# Shaping a nanobody against a helix-turn-helix protein

The nanobody covers the exposed faces of two helices, where alanines and a leucine lie among charged side chains, and reaches the nearby C-terminal tail. This surface belongs to a DNA-binding helix-turn-helix protein from Alphaproteobacteria.

Target sequence: MNAAQCRMARAALQLGVRELAALASVSPTTITRLERGEPLYDRTVTAIRAALEEAGVIFVDENGEGPGVRLRKG

Starting nanobody: QVQLVESGGGLVQAGGSLRLSCAASGSISSLRVMGWYRQAPGKERELVAAILLRLGGTYYADSVKGRFTISRDNAKNTVYLQMNSLKPEDTAVYYCAARGLGGPYNYWGQGTQVTVSS

Predicted structure:
Amino acid sequence: MNAAQCRMARAALQLGVRELAALASVSPTTITRLERGEPLYDRTVTAIRAALEEAGVIFVDENGEGPGVRLRKG
Amino acid sequence: QVQLVESGGGLVQAGGSLRLSCAASGSISSLRVMGWYRQAPGKERELVAAILLRLGGTYYADSVKGRFTISRDNAKNTVYLQMNSLKPEDTAVYYCAARGLGGPYNYWGQGTQVTVSS
Repeated sequence: MNAAQCRMARAALQLGVRELAALASVSPTTITRLERGEPLYDRTVTAIRAALEEAGVIFVDENGEGPGVRLRKG
Repeated sequence: QVQLVESGGGLVQAGGSLRLSCAASGSISSLRVMGWYRQAPGKERELVAAILLRLGGTYYADSVKGRFTISRDNAKNTVYLQMNSLKPEDTAVYYCAARGLGGPYNYWGQGTQVTVSS
């Protein structure tokens, strides 16, 4: 998960930075740093990704096109 | 289909406490996120608190932090909102909301009135 995918996921879920930070148990600054492309520990990125995935995001790897996200359907 | 039923609303004096309950029924195994919204007269609906049902992460609006606590009982598929130190500004209709798989919140309760008198 990269900076652009995190921004896409938040938009799809209608979550602000503070909301995602709280749900993932990280600081709002941590989300801001991720979305600026700053390096974070792998476990921190994994925690943020896990919260977004539980909330219904599917992360799509680069495959001919750039990386993205989709919303999970039931 | 998922149905959400709120309970626990009522009239309370400022400084008092209430506990709201939201019981989920139907096809509940797909639920991932539950939360509480409120809407005061003449205002837009606002998110008050939310909880990830599997990971347990929680969110609170700044206006309720330290006073409200969201919790869940996975065995009963019920989410609670404990509201302490209530203020007249907390007066609103409180709605339970849930997200299953796919998109924003998919399910809403009918709402329960909370009235805090001074």

Every structure and outcome here comes from computational prediction, and none is measured. Numbering runs sequentially along each chain, without an antibody scheme.

At the start, the binder's CDR2 loop spans both helices, CDR1 meets target Glu54 and Ala55, and CDR3 lies along the tail. Each variant makes one replacement in the incumbent, the best binder so far.

## 1. Ala50Val

How does the Ala50Val variant bind compared with the starting design?

Result: Predicted binding is about the same, so the starting design remains the incumbent. Alanine and valine at this CDR2 position both only graze target Leu23.

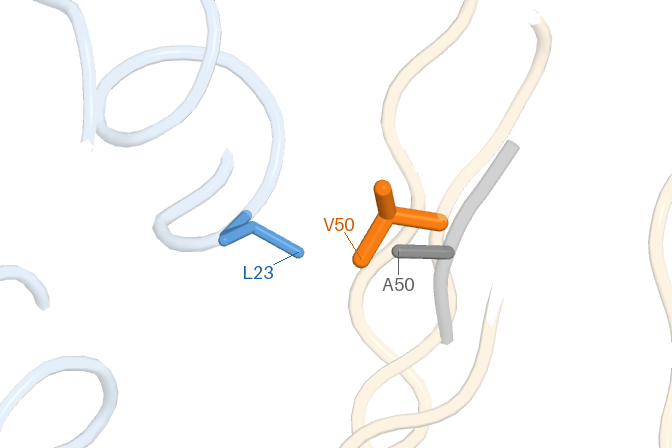
Ala50Val, with the old side chain in gray, the new one in orange and target Leu23 in blue. Throughout, dashed lines are the polar contacts of just the one model drawn; the text goes by what most predictions agree on, which may be fewer bonds.

## 2. Pro104Gly

If we make Pro104Gly, do we lose affinity?

Result: No, predicted affinity rises, and this variant becomes the incumbent. The CDR3 proline brushes target Gln14, whereas glycine has no lasting contact, and binder Leu101 stops resting against target Arg72. The contacts do not explain the gain, though removing proline's ring may let the loop relax.

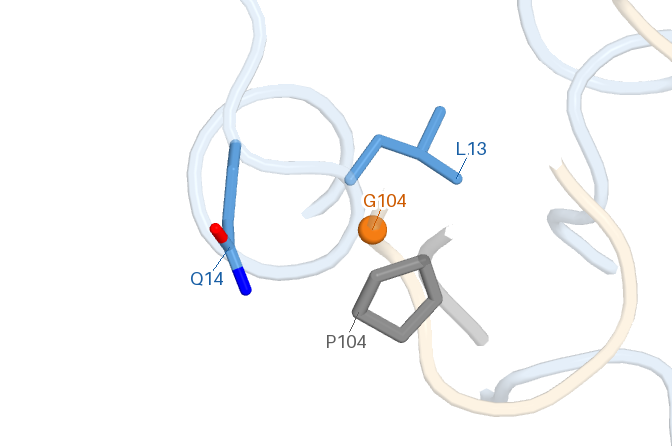
Pro104Gly with target Leu13 and Gln14.

## 3. Leu52Phe

Would Leu52Phe hurt how the binder sticks?

Result: Yes, it is predicted to hurt badly. This CDR2 leucine nestles against target Leu23, Ala51 and Glu54, bridging the helices. With phenylalanine the binder cannot be placed reliably, perhaps because the ring is too broad for that space.

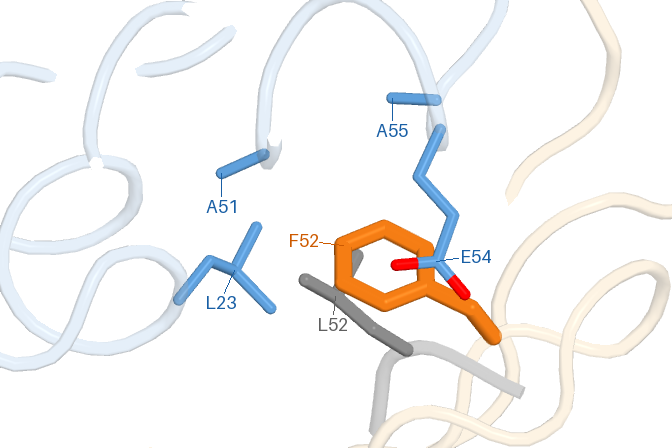
Leu52Phe with target Leu23, Ala51, Glu54 and Ala55.

## 4. Gly57Trp

How does the Gly57Trp variant compare with the incumbent?

Result: It is predicted to bind far more weakly. Gly57 in CDR2 only skims target Leu23, yet tryptophan leaves the binding position uncertain. The loop may lack room for a side chain here.

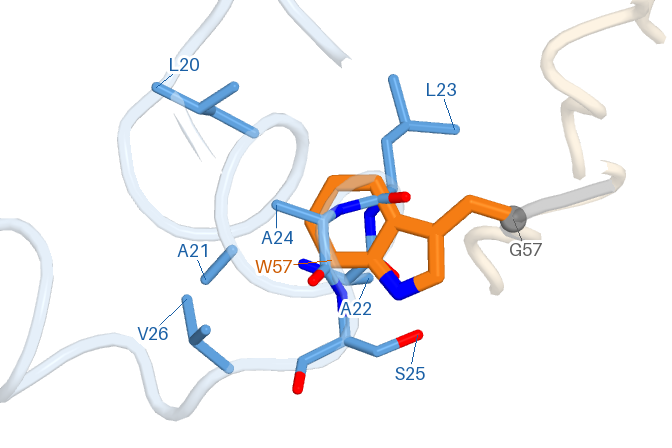
Gly57Trp laid onto the earlier design's pose, with target Leu20 through Val26.

## 5. Gly102Met

Does Gly102Met cost affinity?

Result: No, predicted affinity holds about level, and the incumbent stays. The CDR3 glycine lightly touches target Leu71, while methionine lies against target Lys73. That new contact brings no evident benefit.

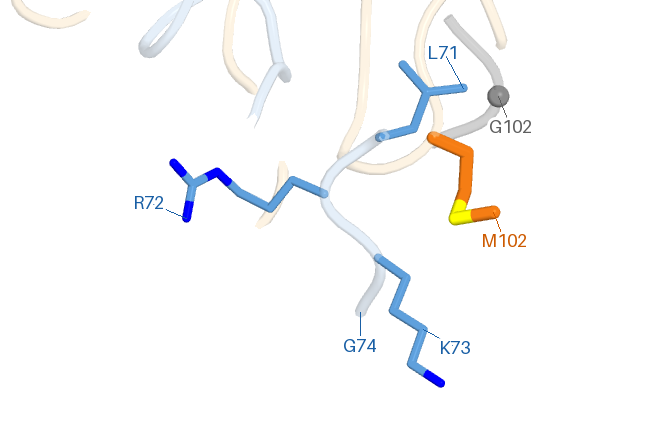
Gly102Met with target Leu71 through Gly74.

## 6. Leu52Ile

Would Leu52Ile weaken the binder's hold?

Result: Yes, the expected loss is large. Leucine's fit against target Leu23, Ala51 and Glu54 gives way to an unreliable complex. Isoleucine has the same size but branches nearer the backbone, suggesting that shape matters beyond hydrophobicity.

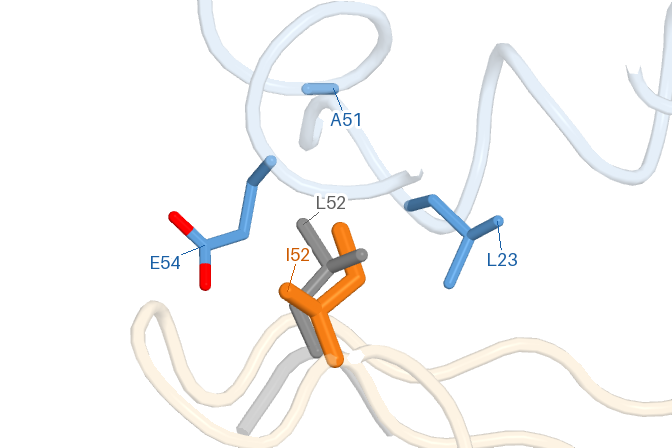
Leu52Ile with target Leu23, Ala51 and Glu54.

## 7. Gly57Ser

How does the Gly57Ser variant bind relative to the incumbent?

Result: Modelled binding is much weaker, with no dependable placement. Glycine's faint contact with target Leu23 hardly accounts for this. Since small serine fares as poorly as tryptophan, CDR2 may need a backbone bend that only glycine adopts easily.

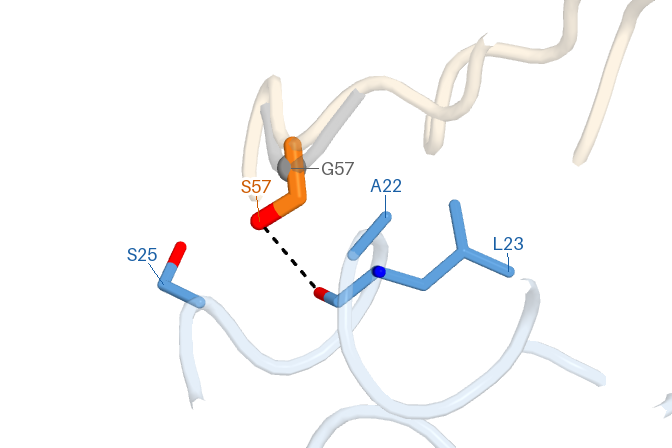
Gly57Ser with target Ala22, Leu23 and Ser25.

## 8. Leu55Tyr

If we make Leu55Tyr, does affinity fall?

Result: Yes, predicted affinity falls sharply. This CDR2 leucine rests on target Ala50 and Glu54, and its backbone hydrogen-bonds to that glutamate. Tyrosine yields no trustworthy arrangement, possibly because its ring pushes the backbone out of position.

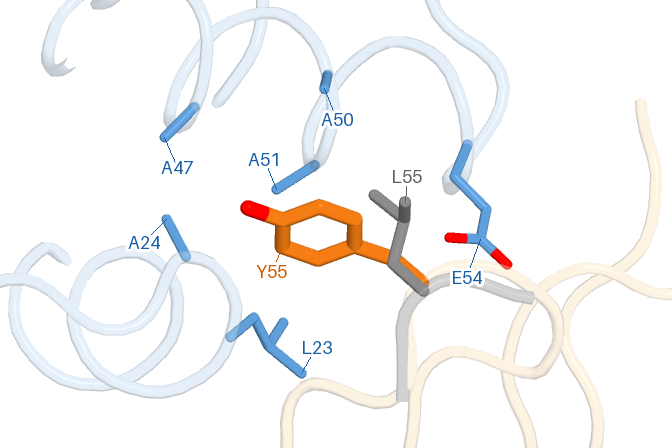
Leu55Tyr with target Leu23, Ala50, Ala51 and Glu54.

## 9. Arg32Ile

Would Arg32Ile hurt binding?

Result: Yes, it is predicted to hurt greatly. Arg32 in CDR1 leans on target Glu54 but sits near the similarly charged target Arg72. Isoleucine removes that possible repulsion, yet the binder's position becomes doubtful. A branched, nonpolar side chain may suit this polar edge poorly.

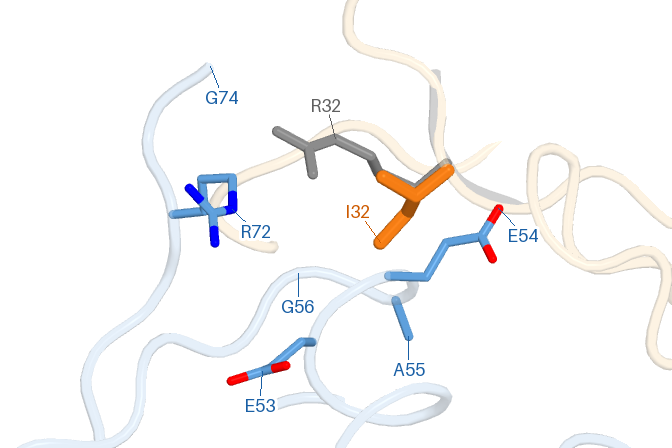
Arg32Ile laid onto the earlier design's pose, with target Glu54, Ala55 and Arg72.

## 10. Tyr59His

How does the Tyr59His variant compare in binding?

Result: It is predicted to bind more weakly than the incumbent. The CDR2 tyrosine spreads across target Arg18, Glu19, Ala22 and Leu23. Histidine gives no secure placement, and its smaller, more polar ring probably covers this helix less well.

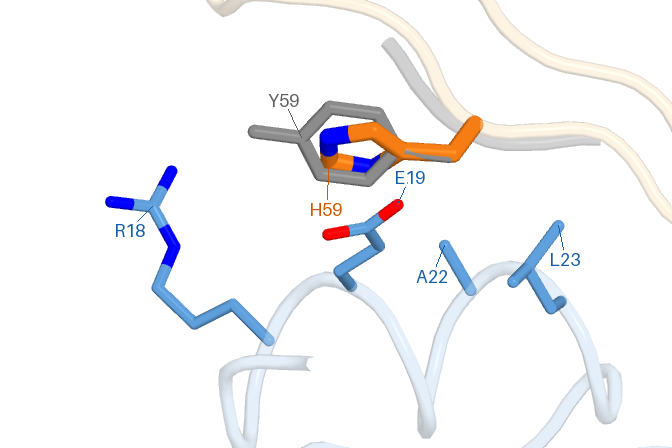
Tyr59His with target Arg18, Glu19, Ala22 and Leu23.

## 11. Arg32Asn

Do we lose affinity with Arg32Asn?

Result: No, computed affinity is roughly unchanged, so the incumbent keeps arginine. Asparagine preserves the contact with target Glu54, hydrogen-bonds to its backbone and also touches target Ala55. Taken with isoleucine, this suggests that polarity matters here more than positive charge.

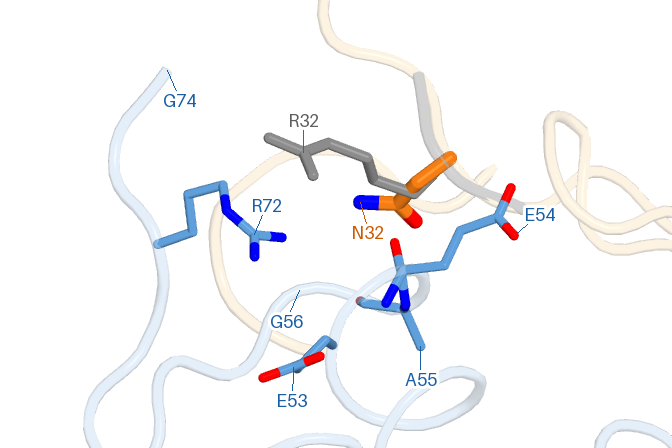
Arg32Asn with target Glu54, Ala55 and Arg72.

## 12. Leu55Lys

Would Leu55Lys loosen the binder's grip?

Result: Yes, the prediction is far worse. Leucine's seat on target Ala50 and Glu54 is replaced by an uncertain fit. Although lysine could in principle pair with the glutamate, compact nonpolar packing appears more valuable.

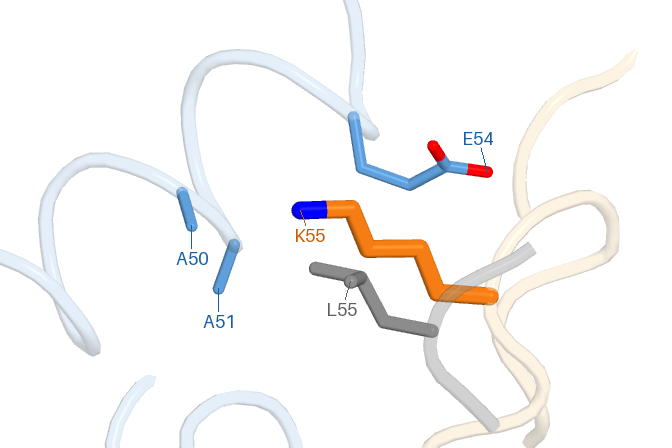
Leu55Lys with target Ala50, Ala51 and Glu54.

## 13. Leu55Asn

How does the Leu55Asn variant bind next to the incumbent?

Result: It is expected to bind much more weakly, and no clear binding geometry emerges. Asparagine resembles leucine in outline, but its polar amide is probably a poor substitute against target Ala50 and the carbon stem of Glu54.

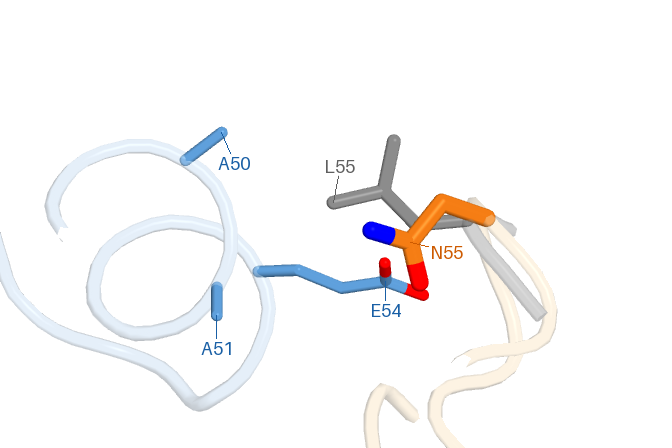
Leu55Asn laid onto the earlier design's pose, with target Ala50, Ala51 and Glu54.

## 14. Leu101Tyr

If we make Leu101Tyr, do we lose affinity?

Result: No, predicted affinity rises greatly, and this variant becomes the incumbent, retaining Pro104Gly. Both side chains at this CDR3 position lie against target Lys73, so the contacts alone do not explain the gain. An aromatic ring may offer lysine's long, charged side chain a better surface.

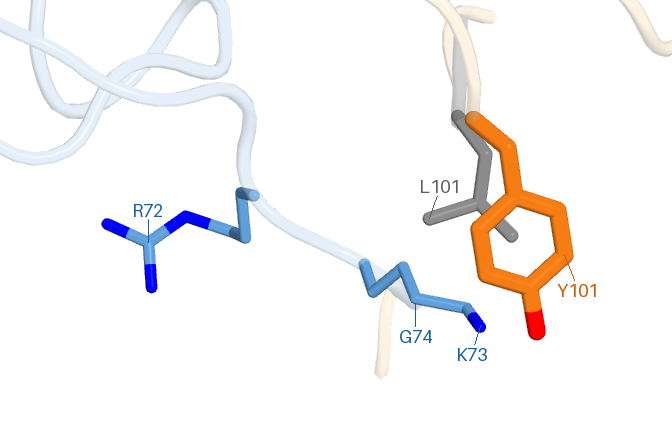
Leu101Tyr with target Arg72, Lys73 and Gly74.

## 15. Leu52Arg

Would Leu52Arg hurt how the binder sticks?

Result: Yes, a severe loss is predicted, with no convincing complex. Arginine brings length and charge to leucine's place among target Leu23, Ala51 and Glu54. Like phenylalanine and isoleucine, it probably mismatches the shape of this site.

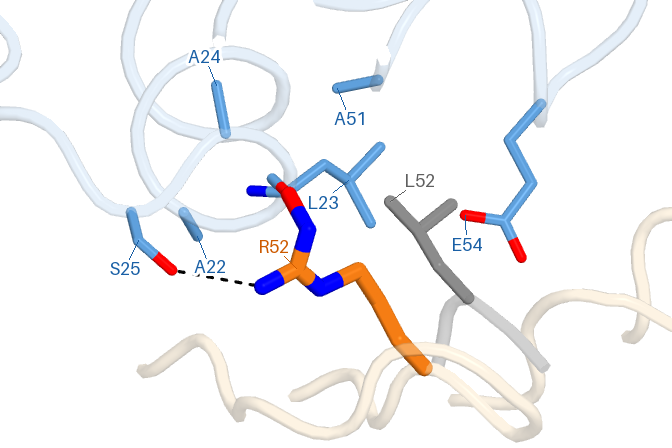
Leu52Arg with target Leu23, Ala51 and Glu54.

## 16. Leu55Phe

How does the Leu55Phe variant compare with the incumbent?

Result: Its modelled binding is far weaker and its placement unresolved. Phenylalanine is nonpolar, so hydrophobicity alone seems insufficient against target Ala50 and Glu54. Together with tyrosine, lysine and asparagine, it points to a need for both leucine's shape and its chemistry.

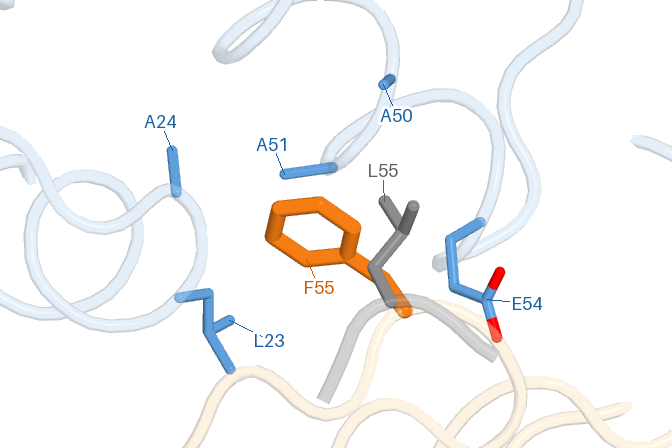
Leu55Phe with target Leu23, Ala50, Ala51 and Glu54.

## 17. Ala50Val

Does Ala50Val cost affinity in the present incumbent?

Result: No, predicted affinity improves, and the variant becomes the incumbent. Where alanine grazes target Leu23, valine now presses against it. Binder Arg32 also gains contact with target Arg72, and binder Tyr59 with target Arg18. The same replacement is neutral in the starting design, so its benefit apparently depends on one or both CDR3 replacements.

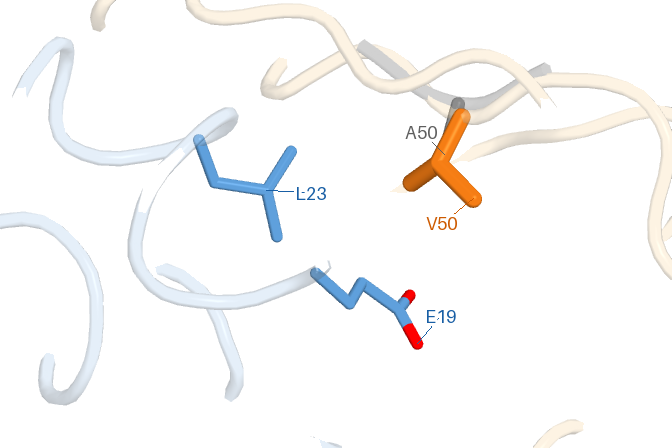
Ala50Val with target Glu19 and Leu23.

## 18. Val33Ala

Would Val33Ala hurt binding?

Result: Yes, it is predicted to hurt badly. Val33 in CDR1 sits against target Ala55, and with alanine the binder has no reliable position. Trimming the side chain probably leaves a gap that the small target residue cannot fill.

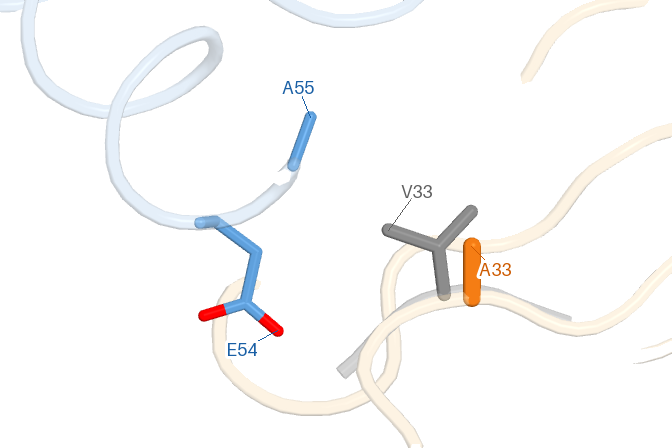
Val33Ala with target Glu54 and Ala55.

## What does this target want from a binder?

The best design carries Ala50Val, Leu101Tyr and Pro104Gly. Its interface is modelled with confidence, and it is predicted to bind far better than the start.

Final nanobody: QVQLVESGGGLVQAGGSLRLSCAASGSISSLRVMGWYRQAPGKERELVAVILLRLGGTYYADSVKGRFTISRDNAKNTVYLQMNSLKPEDTAVYYCAARGYGGGYNYWGQGTQVTVSS

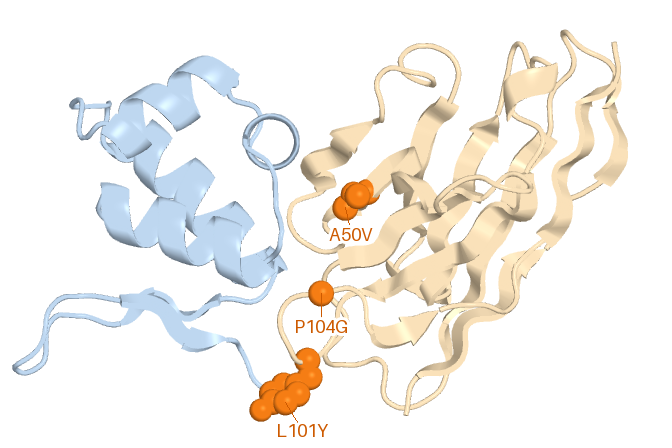
The whole final complex, with the target in pale blue, the binder in pale orange and the changed side chains as orange spheres.

The predictions favor closely fitted aliphatic side chains over the helices: binder Leu52 between target Leu23 and Ala51, Leu55 on target Ala50, Val33 on target Ala55 and, with the altered CDR3, Val50 on target Leu23. The backbone of binder residues 53 to 55 hydrogen-bonds to target Glu54, while binder Tyr59 supplies a broad ring across the other helix. Framework Asp62 forms a salt bridge with target Arg18, though no variant tests it.

Around this core, the predictions favor polar arginine or asparagine at binder position 32, glycine at 57 and 104, and tyrosine at 101. Neither Tyr101 nor Gly104 is among the final design's steady contacts, so their benefit may be indirect.

The binder changes they disfavor are reshaping or adding polarity to Leu52 or Leu55, shrinking Val33, adding a side chain at 57, and placing isoleucine at 32 or histidine at 59.